Biochemist: The target is a YkgJ family cysteine cluster protein from Spirochaetota: MDKQFWKSGLNFSCTRCSACCRFDPGFVFLSEHDLSRLLEWATMPKDEFIKVYCRWVPKDDGFEYLSLKEKPNYDCILWDDGCKAYTARPRQCSDFPFWNSILSSKDMWDINARYCPGMGKGEFYSAEKIEKILTRRKAEPCIKRRVD

The starting design is a 67-residue minibinder: KENFTSESVKRFLSKKNQKVYKRMYDRYEEGIKPTKEDKKELEELKKELSKYPQLPIQYDFVKLLLR

What does the site look like?

Structural biologist: The binder's N-terminus and first helix lie along the target's loop from Asp24 to Val28, reaching its Glu70 and Tyr74. The binder's fourth helix meets a target helix bearing Asp107, Met108, Ile111, Arg114 and Tyr115. All structures and outcomes here come from computed predictions, not from measurements.

Biochemist: Call the best design so far the template. Will swapping Leu64 to Glu let the binder engage the target more strongly?

Structural biologist: No, less strongly, by prediction, so the start remains the template. Leu64, in the fourth helix, rests against the target's Asp107 and Ile111. Glutamate still reaches both, but brings a negative charge beside Asp107, and that repulsion probably accounts for the loss.

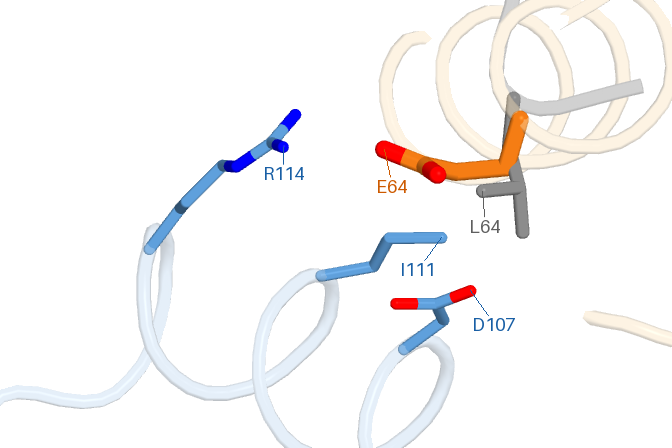
Leu64 to Glu, with the old side chain in gray, the new one in orange, and target Asp107, Ile111 and Arg114 in blue. In every panel, a dashed line is a polar contact in that particular model; the description keeps to bonds found in a majority of the models.

Biochemist: Give me a call on Glu7 to Arg with Ser8 to Met: keep, cut, or indifferent?

Structural biologist: Cut; predicted binding worsens sharply. In the first helix, Glu7 lies against target Phe27 and Lys59, while Ser8 grazes the target loop. The variant cannot be placed reliably, so its contacts are unknown. Arginine might repel Lys59, or methionine might crowd the loop.

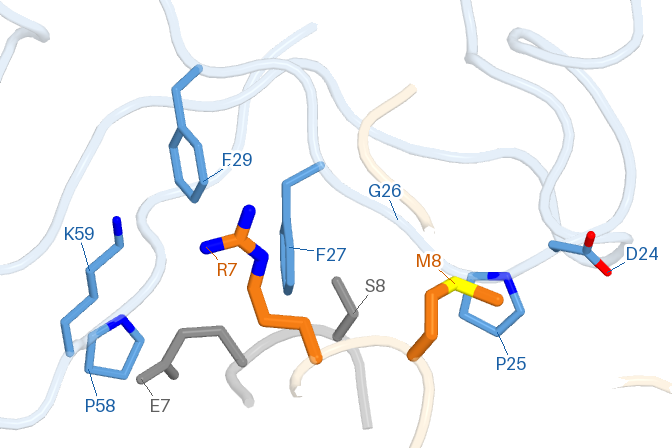
Glu7 to Arg and Ser8 to Met, with target Pro25, Gly26, Phe27 and Lys59.

Biochemist: Is Glu2 to Pro with Ser8 to Val expected to enhance or reduce affinity?

Structural biologist: It is expected to enhance it, and both swaps enter the template. Position 2, in the N-terminal loop, trades a backbone hydrogen bond with target Phe27 for packing against target Phe96. Val8 settles against target Pro25 and Phe27, which serine only brushes. Better nonpolar contact plausibly helps, though neither swap can take the credit alone.

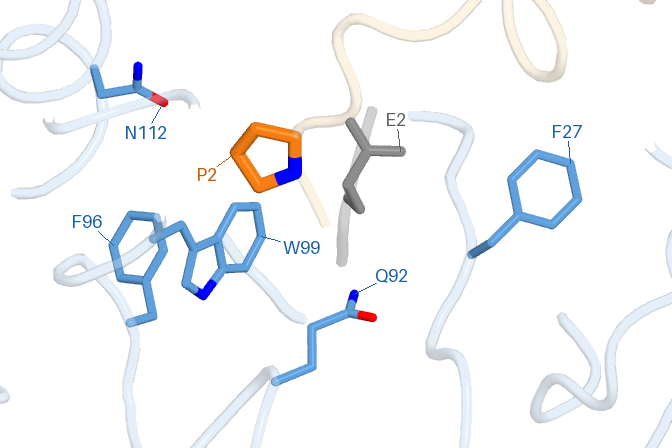
Glu2 to Pro, with target Phe27, Phe96 and Trp99.

Biochemist: Does Phe61 to Leu with Leu64 to Val make a better or a worse binder?

Structural biologist: Neither; it is predicted to stay comparable, and the template stands. Both fourth-helix side chains shrink: Leu61 only skims target Met108, and Val64 keeps target Asp107 but loses Ile111. The binder's Ile57 now reaches Ile111, which may compensate.

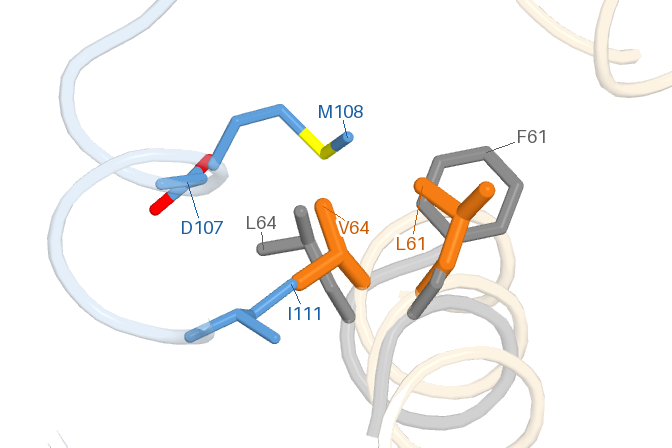
Phe61 to Leu and Leu64 to Val, with target Asp107, Met108 and Ile111.

Biochemist: What's the binding verdict on Phe12 to Tyr with Lys22 to Ser?

Structural biologist: Unfavorable: much weaker predicted binding, so both are dropped. Phe12, in the first helix, sits against target Pro25 and Tyr74, whereas tyrosine keeps only Pro25. Position 22, in the second helix, loses its faint touch on target Asp60, and the binder's Pro56 leaves target Asp24. The added hydroxyl may suit that nonpolar spot poorly, but its effect is not isolated.

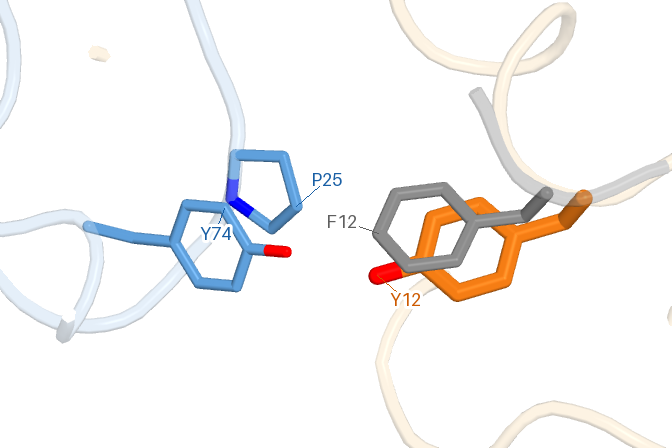
Phe12 to Tyr, with target Pro25 and Tyr74.

Biochemist: Does Phe4 to Leu give the target a stronger partner than the template?

Structural biologist: No, an equivalent one in the prediction, so Phe4 stays. From the N-terminal loop, its ring contacts target Met108 and Asn112. Leucine retains Met108, and the binder's Glu7 picks up target Val57. An aromatic ring seems dispensable here.

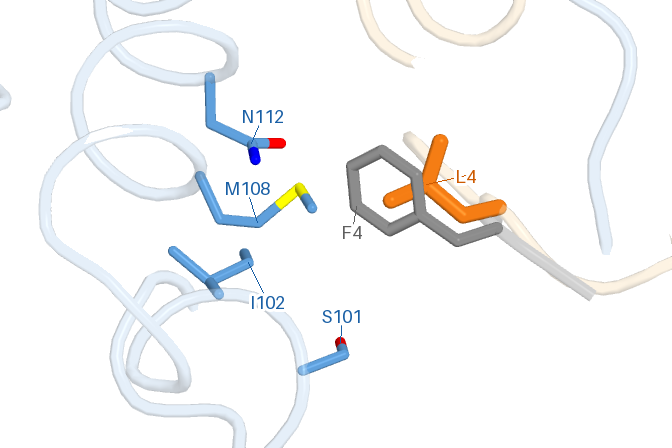
Phe4 to Leu, with target Ser101, Ile102, Met108 and Asn112.

Biochemist: Will Asn3 to Phe with Pro56 to Thr let the binder engage more strongly?

Structural biologist: No, less strongly as modelled, and neither is kept. Asn3 lightly touches target Phe27 and Phe29, while phenylalanine finds no lasting partner. In the fourth helix, Thr56 preserves proline's contact with target Tyr115 but loses Asp24. Either an exposed hydrophobic ring or that lost contact could be responsible.

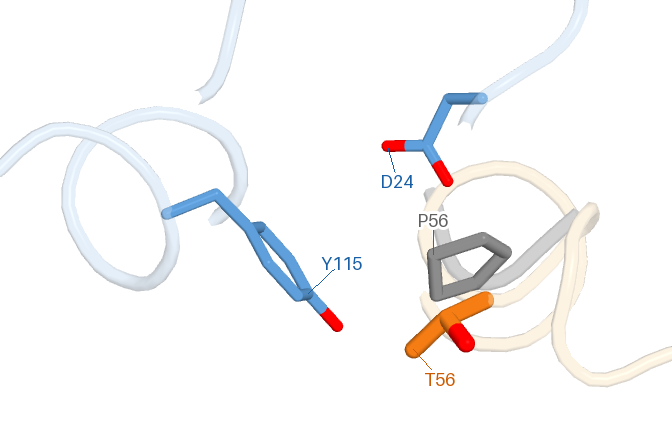
Pro56 to Thr, with target Asp24 and Tyr115.

Biochemist: Your call on Pro56 to Arg with Ile57 to Tyr: keep, cut, or indifferent?

Structural biologist: Keep; predicted binding improves greatly, and this becomes the template. Arg56 maintains the packing against target Asp24 and Tyr115 and adds a salt bridge to Asp24. Tyr57 spans target Asp24, Asn112 and Tyr115, where isoleucine meets only Tyr115. Elsewhere, the binder's Lys1 gains a backbone hydrogen bond with Asp24, and its Phe4 reaches target Ile111. Charge pairing and broader packing may both contribute.

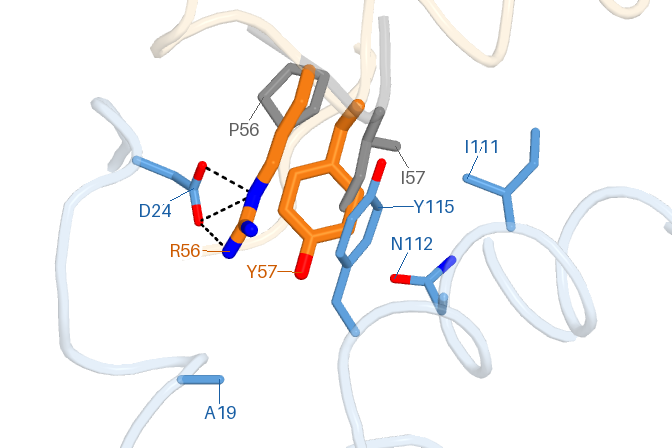
Pro56 to Arg and Ile57 to Tyr, with target Asp24, Asn112 and Tyr115.

Biochemist: Should Phe12 to Ser with Phe61 to Gly be affinity-enhancing or affinity-reducing?

Structural biologist: It is expected to be strongly reducing, so both phenylalanines remain. Phe12 covers target Pro25 and Tyr74, and Phe61 meets target Met108. No trustworthy arrangement emerges for the variant. Removing the rings presumably strips hydrophobic packing from both parts of the site, and glycine may also loosen the fourth helix.

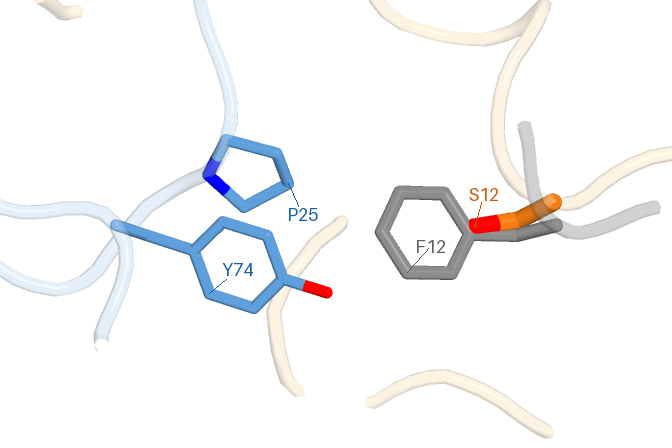
Phe12 to Ser, with target Pro25 and Tyr74.

Biochemist: Does Arg11 to Ile turn this into a better or a worse binder?

Structural biologist: Neither; computed binding stays comparable, and the template keeps Arg11. This first-helix arginine forms a salt bridge with target Glu70 but also sits near target Arg55. Isoleucine makes no stable contact, so losing an attraction and a repulsion together may roughly cancel.

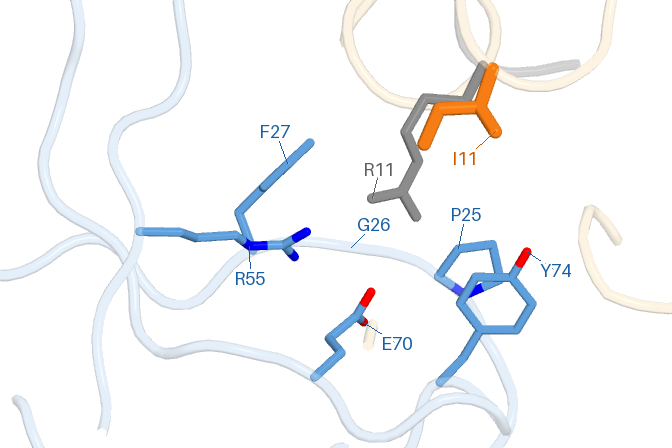
Arg11 to Ile, with target Arg55, Glu70 and Tyr74.

Biochemist: What's the verdict on Lys22 to Tyr with Leu55 to Tyr?

Structural biologist: Unfavorable: far weaker modelled binding, and neither carries forward. Position 22 hardly reaches target Asp60 either way. Tyr55, in the loop before the fourth helix, meets target Pro25 more fully than leucine does. However, the binder's Lys1 loses its backbone-to-backbone hydrogen bonds with target Cys20 and Asp24, and its Phe4 loses target Ile111. A local gain may come at the cost of unsettling the N-terminus.

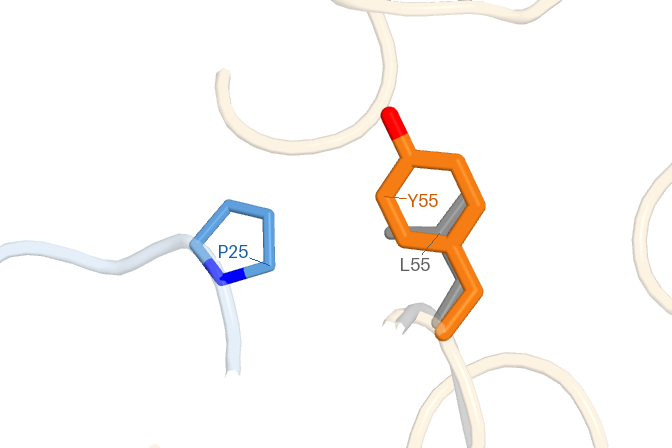
Leu55 to Tyr, with target Pro25.

Biochemist: Would Pro2 to Trp with Leu64 to Ser give the target a stronger partner?

Structural biologist: No, a predicted equivalent, leaving the template unchanged. Pro2 here nestles against target Cys20, Phe96 and Trp99. Tryptophan contacts target Trp99 and Ser101 and makes a backbone hydrogen bond with Phe27, while the binder's Asn3 gains hydrogen bonds to the target loop. Ser64 largely withdraws from target Asp107 and Ile111. Gains and losses may offset each other.

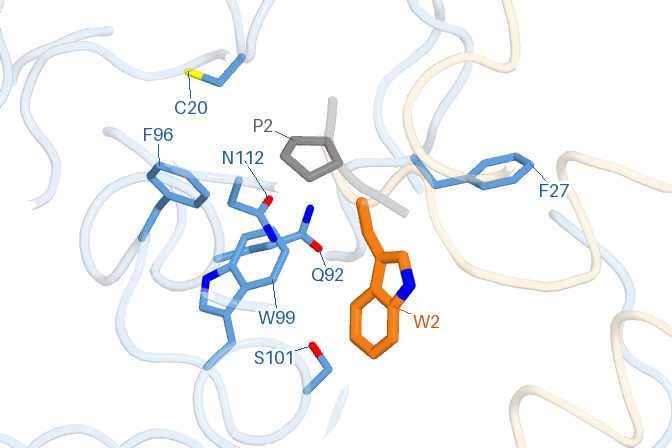
Pro2 to Trp, with target Cys20, Phe27, Phe96, Trp99 and Ser101.

Biochemist: Will Glu7 to Trp let the binder engage the target more strongly?

Structural biologist: No, about as strongly in the prediction, so Glu7 stays. Tryptophan keeps the contacts with target Phe27 and Lys59, and lies against target Asp60 without glutamate's like charge. That looks helpful, and the contacts don't explain why no benefit follows.

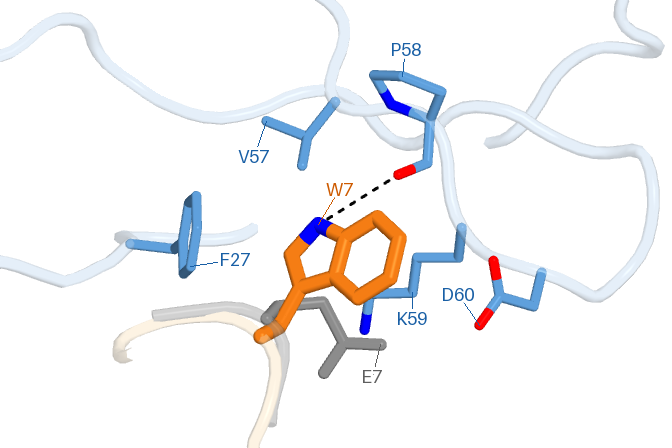
Glu7 to Trp, with target Phe27, Lys59 and Asp60.

Biochemist: Keep, cut, or indifferent on Val8 to Trp?

Structural biologist: Cut; computed binding worsens. Tryptophan touches target Pro25 and Phe27, as valine does, but the binder's Glu7 loses Phe27 and its Lys1 loses the backbone hydrogen bond with target Cys20. The space probably suits a compact side chain, with a large ring displacing its neighbors.

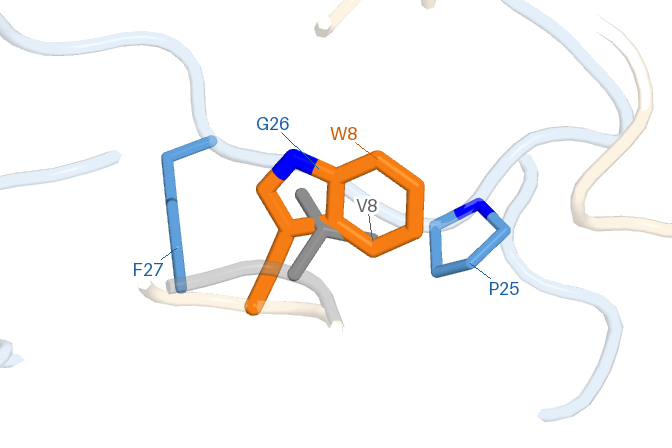
Val8 to Trp, with target Pro25, Gly26 and Phe27.

Biochemist: Is Lys1 to Tyr with Arg56 to Phe expected to enhance or reduce affinity?

Structural biologist: To reduce it greatly, by prediction, so the template holds. Lys1 hydrogen-bonds to the target backbone at Cys20, Asp24 and Tyr74 and pairs with target Glu70, while Arg56 pairs with Asp24. The variant's placement is too uncertain to describe, but uncharged rings cannot form those salt bridges, which is a likely cost.

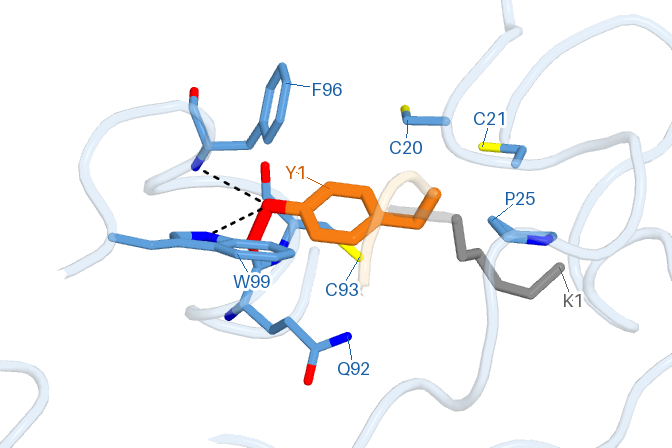
Lys1 to Tyr, with target Cys20, Cys21, Pro25, Phe96 and Trp99.

Biochemist: Does Phe4 to Met make a better or a worse binder?

Structural biologist: A better binder, as predicted, and Met4 joins the template. Methionine keeps target Met108 while giving up Ile111 and Asn112. Next door, the binder's Asn3 now lies against target Gly26 and Phe27 and hydrogen-bonds to the Phe27 backbone, and its Glu7 no longer sits close to target Asp60. A flexible, unbranched chain may let the loop settle in a way leucine does not, although leucine is judged on a different template.

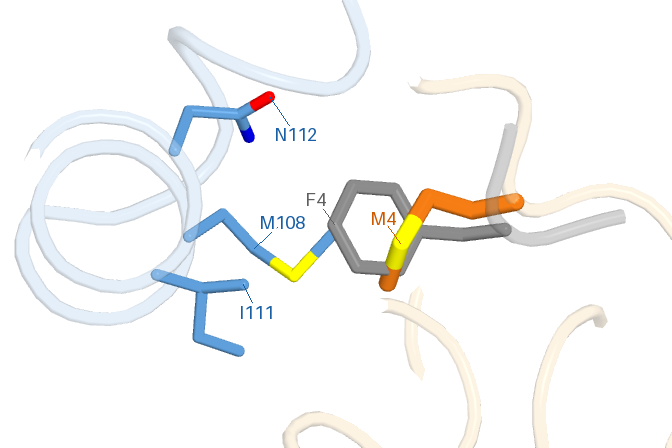
Phe4 to Met, with target Met108, Ile111 and Asn112.

Biochemist: What's the binding verdict on the binder's Arg56 to Thr with Asp60 to Glu?

Structural biologist: Indifferent: no real predicted change, so neither is adopted. Thr56 replaces the salt bridge to target Asp24 with hydrogen bonds and still meets Tyr115. Glu60 reproduces aspartate's contacts with target Ile111, Arg114 and Tyr115. In the earlier design with Thr56, threonine misses Asp24, so engaging that residue may matter more than how it is done.

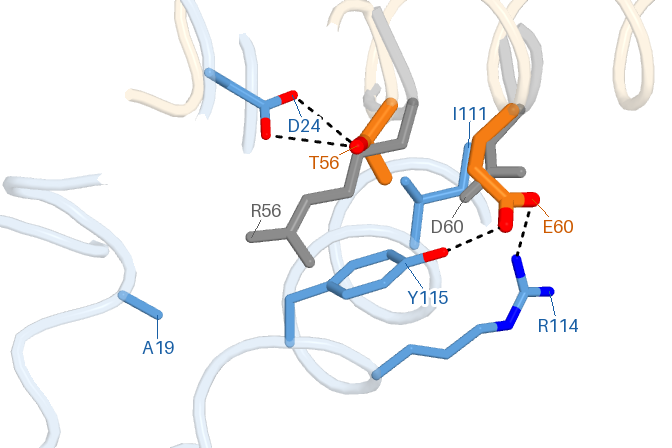
Arg56 to Thr and Asp60 to Glu, with target Asp24, Ile111, Arg114 and Tyr115.

Biochemist: Does Lys1 to Tyr with Tyr28 to Ile give the target a stronger partner than the template?

Structural biologist: No, a far weaker one by prediction, and both are discarded. Tyr1 spreads along the target loop and hydrogen-bonds to the backbone of target Cys76, but lacks lysine's salt bridge to Glu70 and its original backbone bonds. In the second helix, Ile28 loses tyrosine's hydrogen bond to target Ser105 and its packing against Met108. The binder's Asn3 and Leu55 also lose packing against the target loop. The new contacts apparently cannot replace the old, though the blame could fall on either swap.

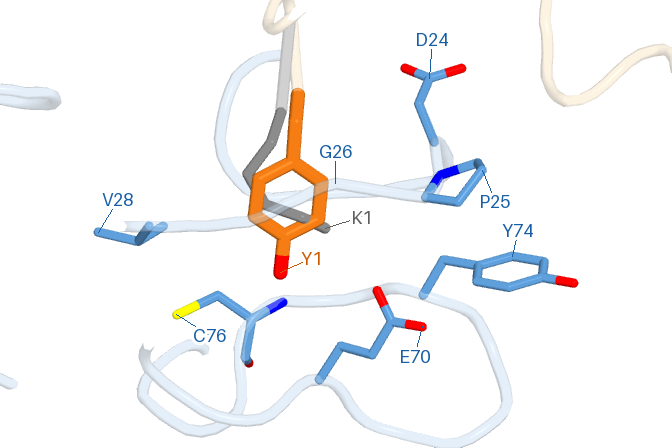
Lys1 to Tyr, with target Asp24, Pro25, Glu70, Tyr74 and Cys76.

Biochemist: Which design comes out best overall?

Structural biologist: The one combining Glu2 to Pro, Phe4 to Met, Ser8 to Val, Pro56 to Arg and Ile57 to Tyr. Its predicted binding is far better than the start's, and its interface is modelled with confidence. Its sequence is: KPNMTSEVVKRFLSKKNQKVYKRMYDRYEEGIKPTKEDKKELEELKKELSKYPQLRYQYDFVKLLLR

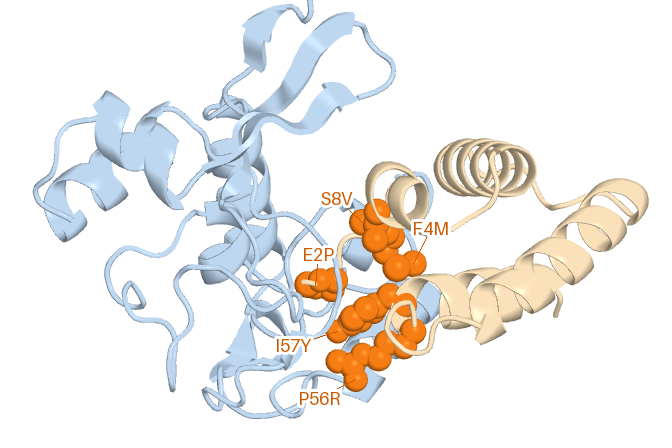
The whole final complex, with the target in pale blue, the binder in pale orange, and side chains that differ from the start as orange spheres.

Biochemist: So what does this target want from a binder?

Structural biologist: The predictions favor an N-terminus fitted closely to the target loop. That means binder Lys1 for backbone hydrogen bonds and a salt bridge to target Glu70, a nonpolar residue at position 2 near target Phe96 and Trp99, and a flexible Met4 against target Met108. In the first helix, they favor a compact Val8 on target Pro25 and Phe27, with Phe12 against target Pro25 and Tyr74.

In the fourth helix, they favor a residue at 56 that engages target Asp24, tyrosine at 57 reaching target Tyr115, and an acid at 60 facing target Arg114. Binder Tyr28 and Phe61 complete the packing around target Met108. Several of these preferences rest on paired swaps, so they are less certain individually. Binder positions 7 and 11 each tolerate a very different side chain.

The predictions argue against a negative charge at binder position 64 beside target Asp107, bulk at position 8, and combinations that remove Lys1 or Phe12. An added contact is best judged alongside what it displaces, particularly at the binder's N-terminus.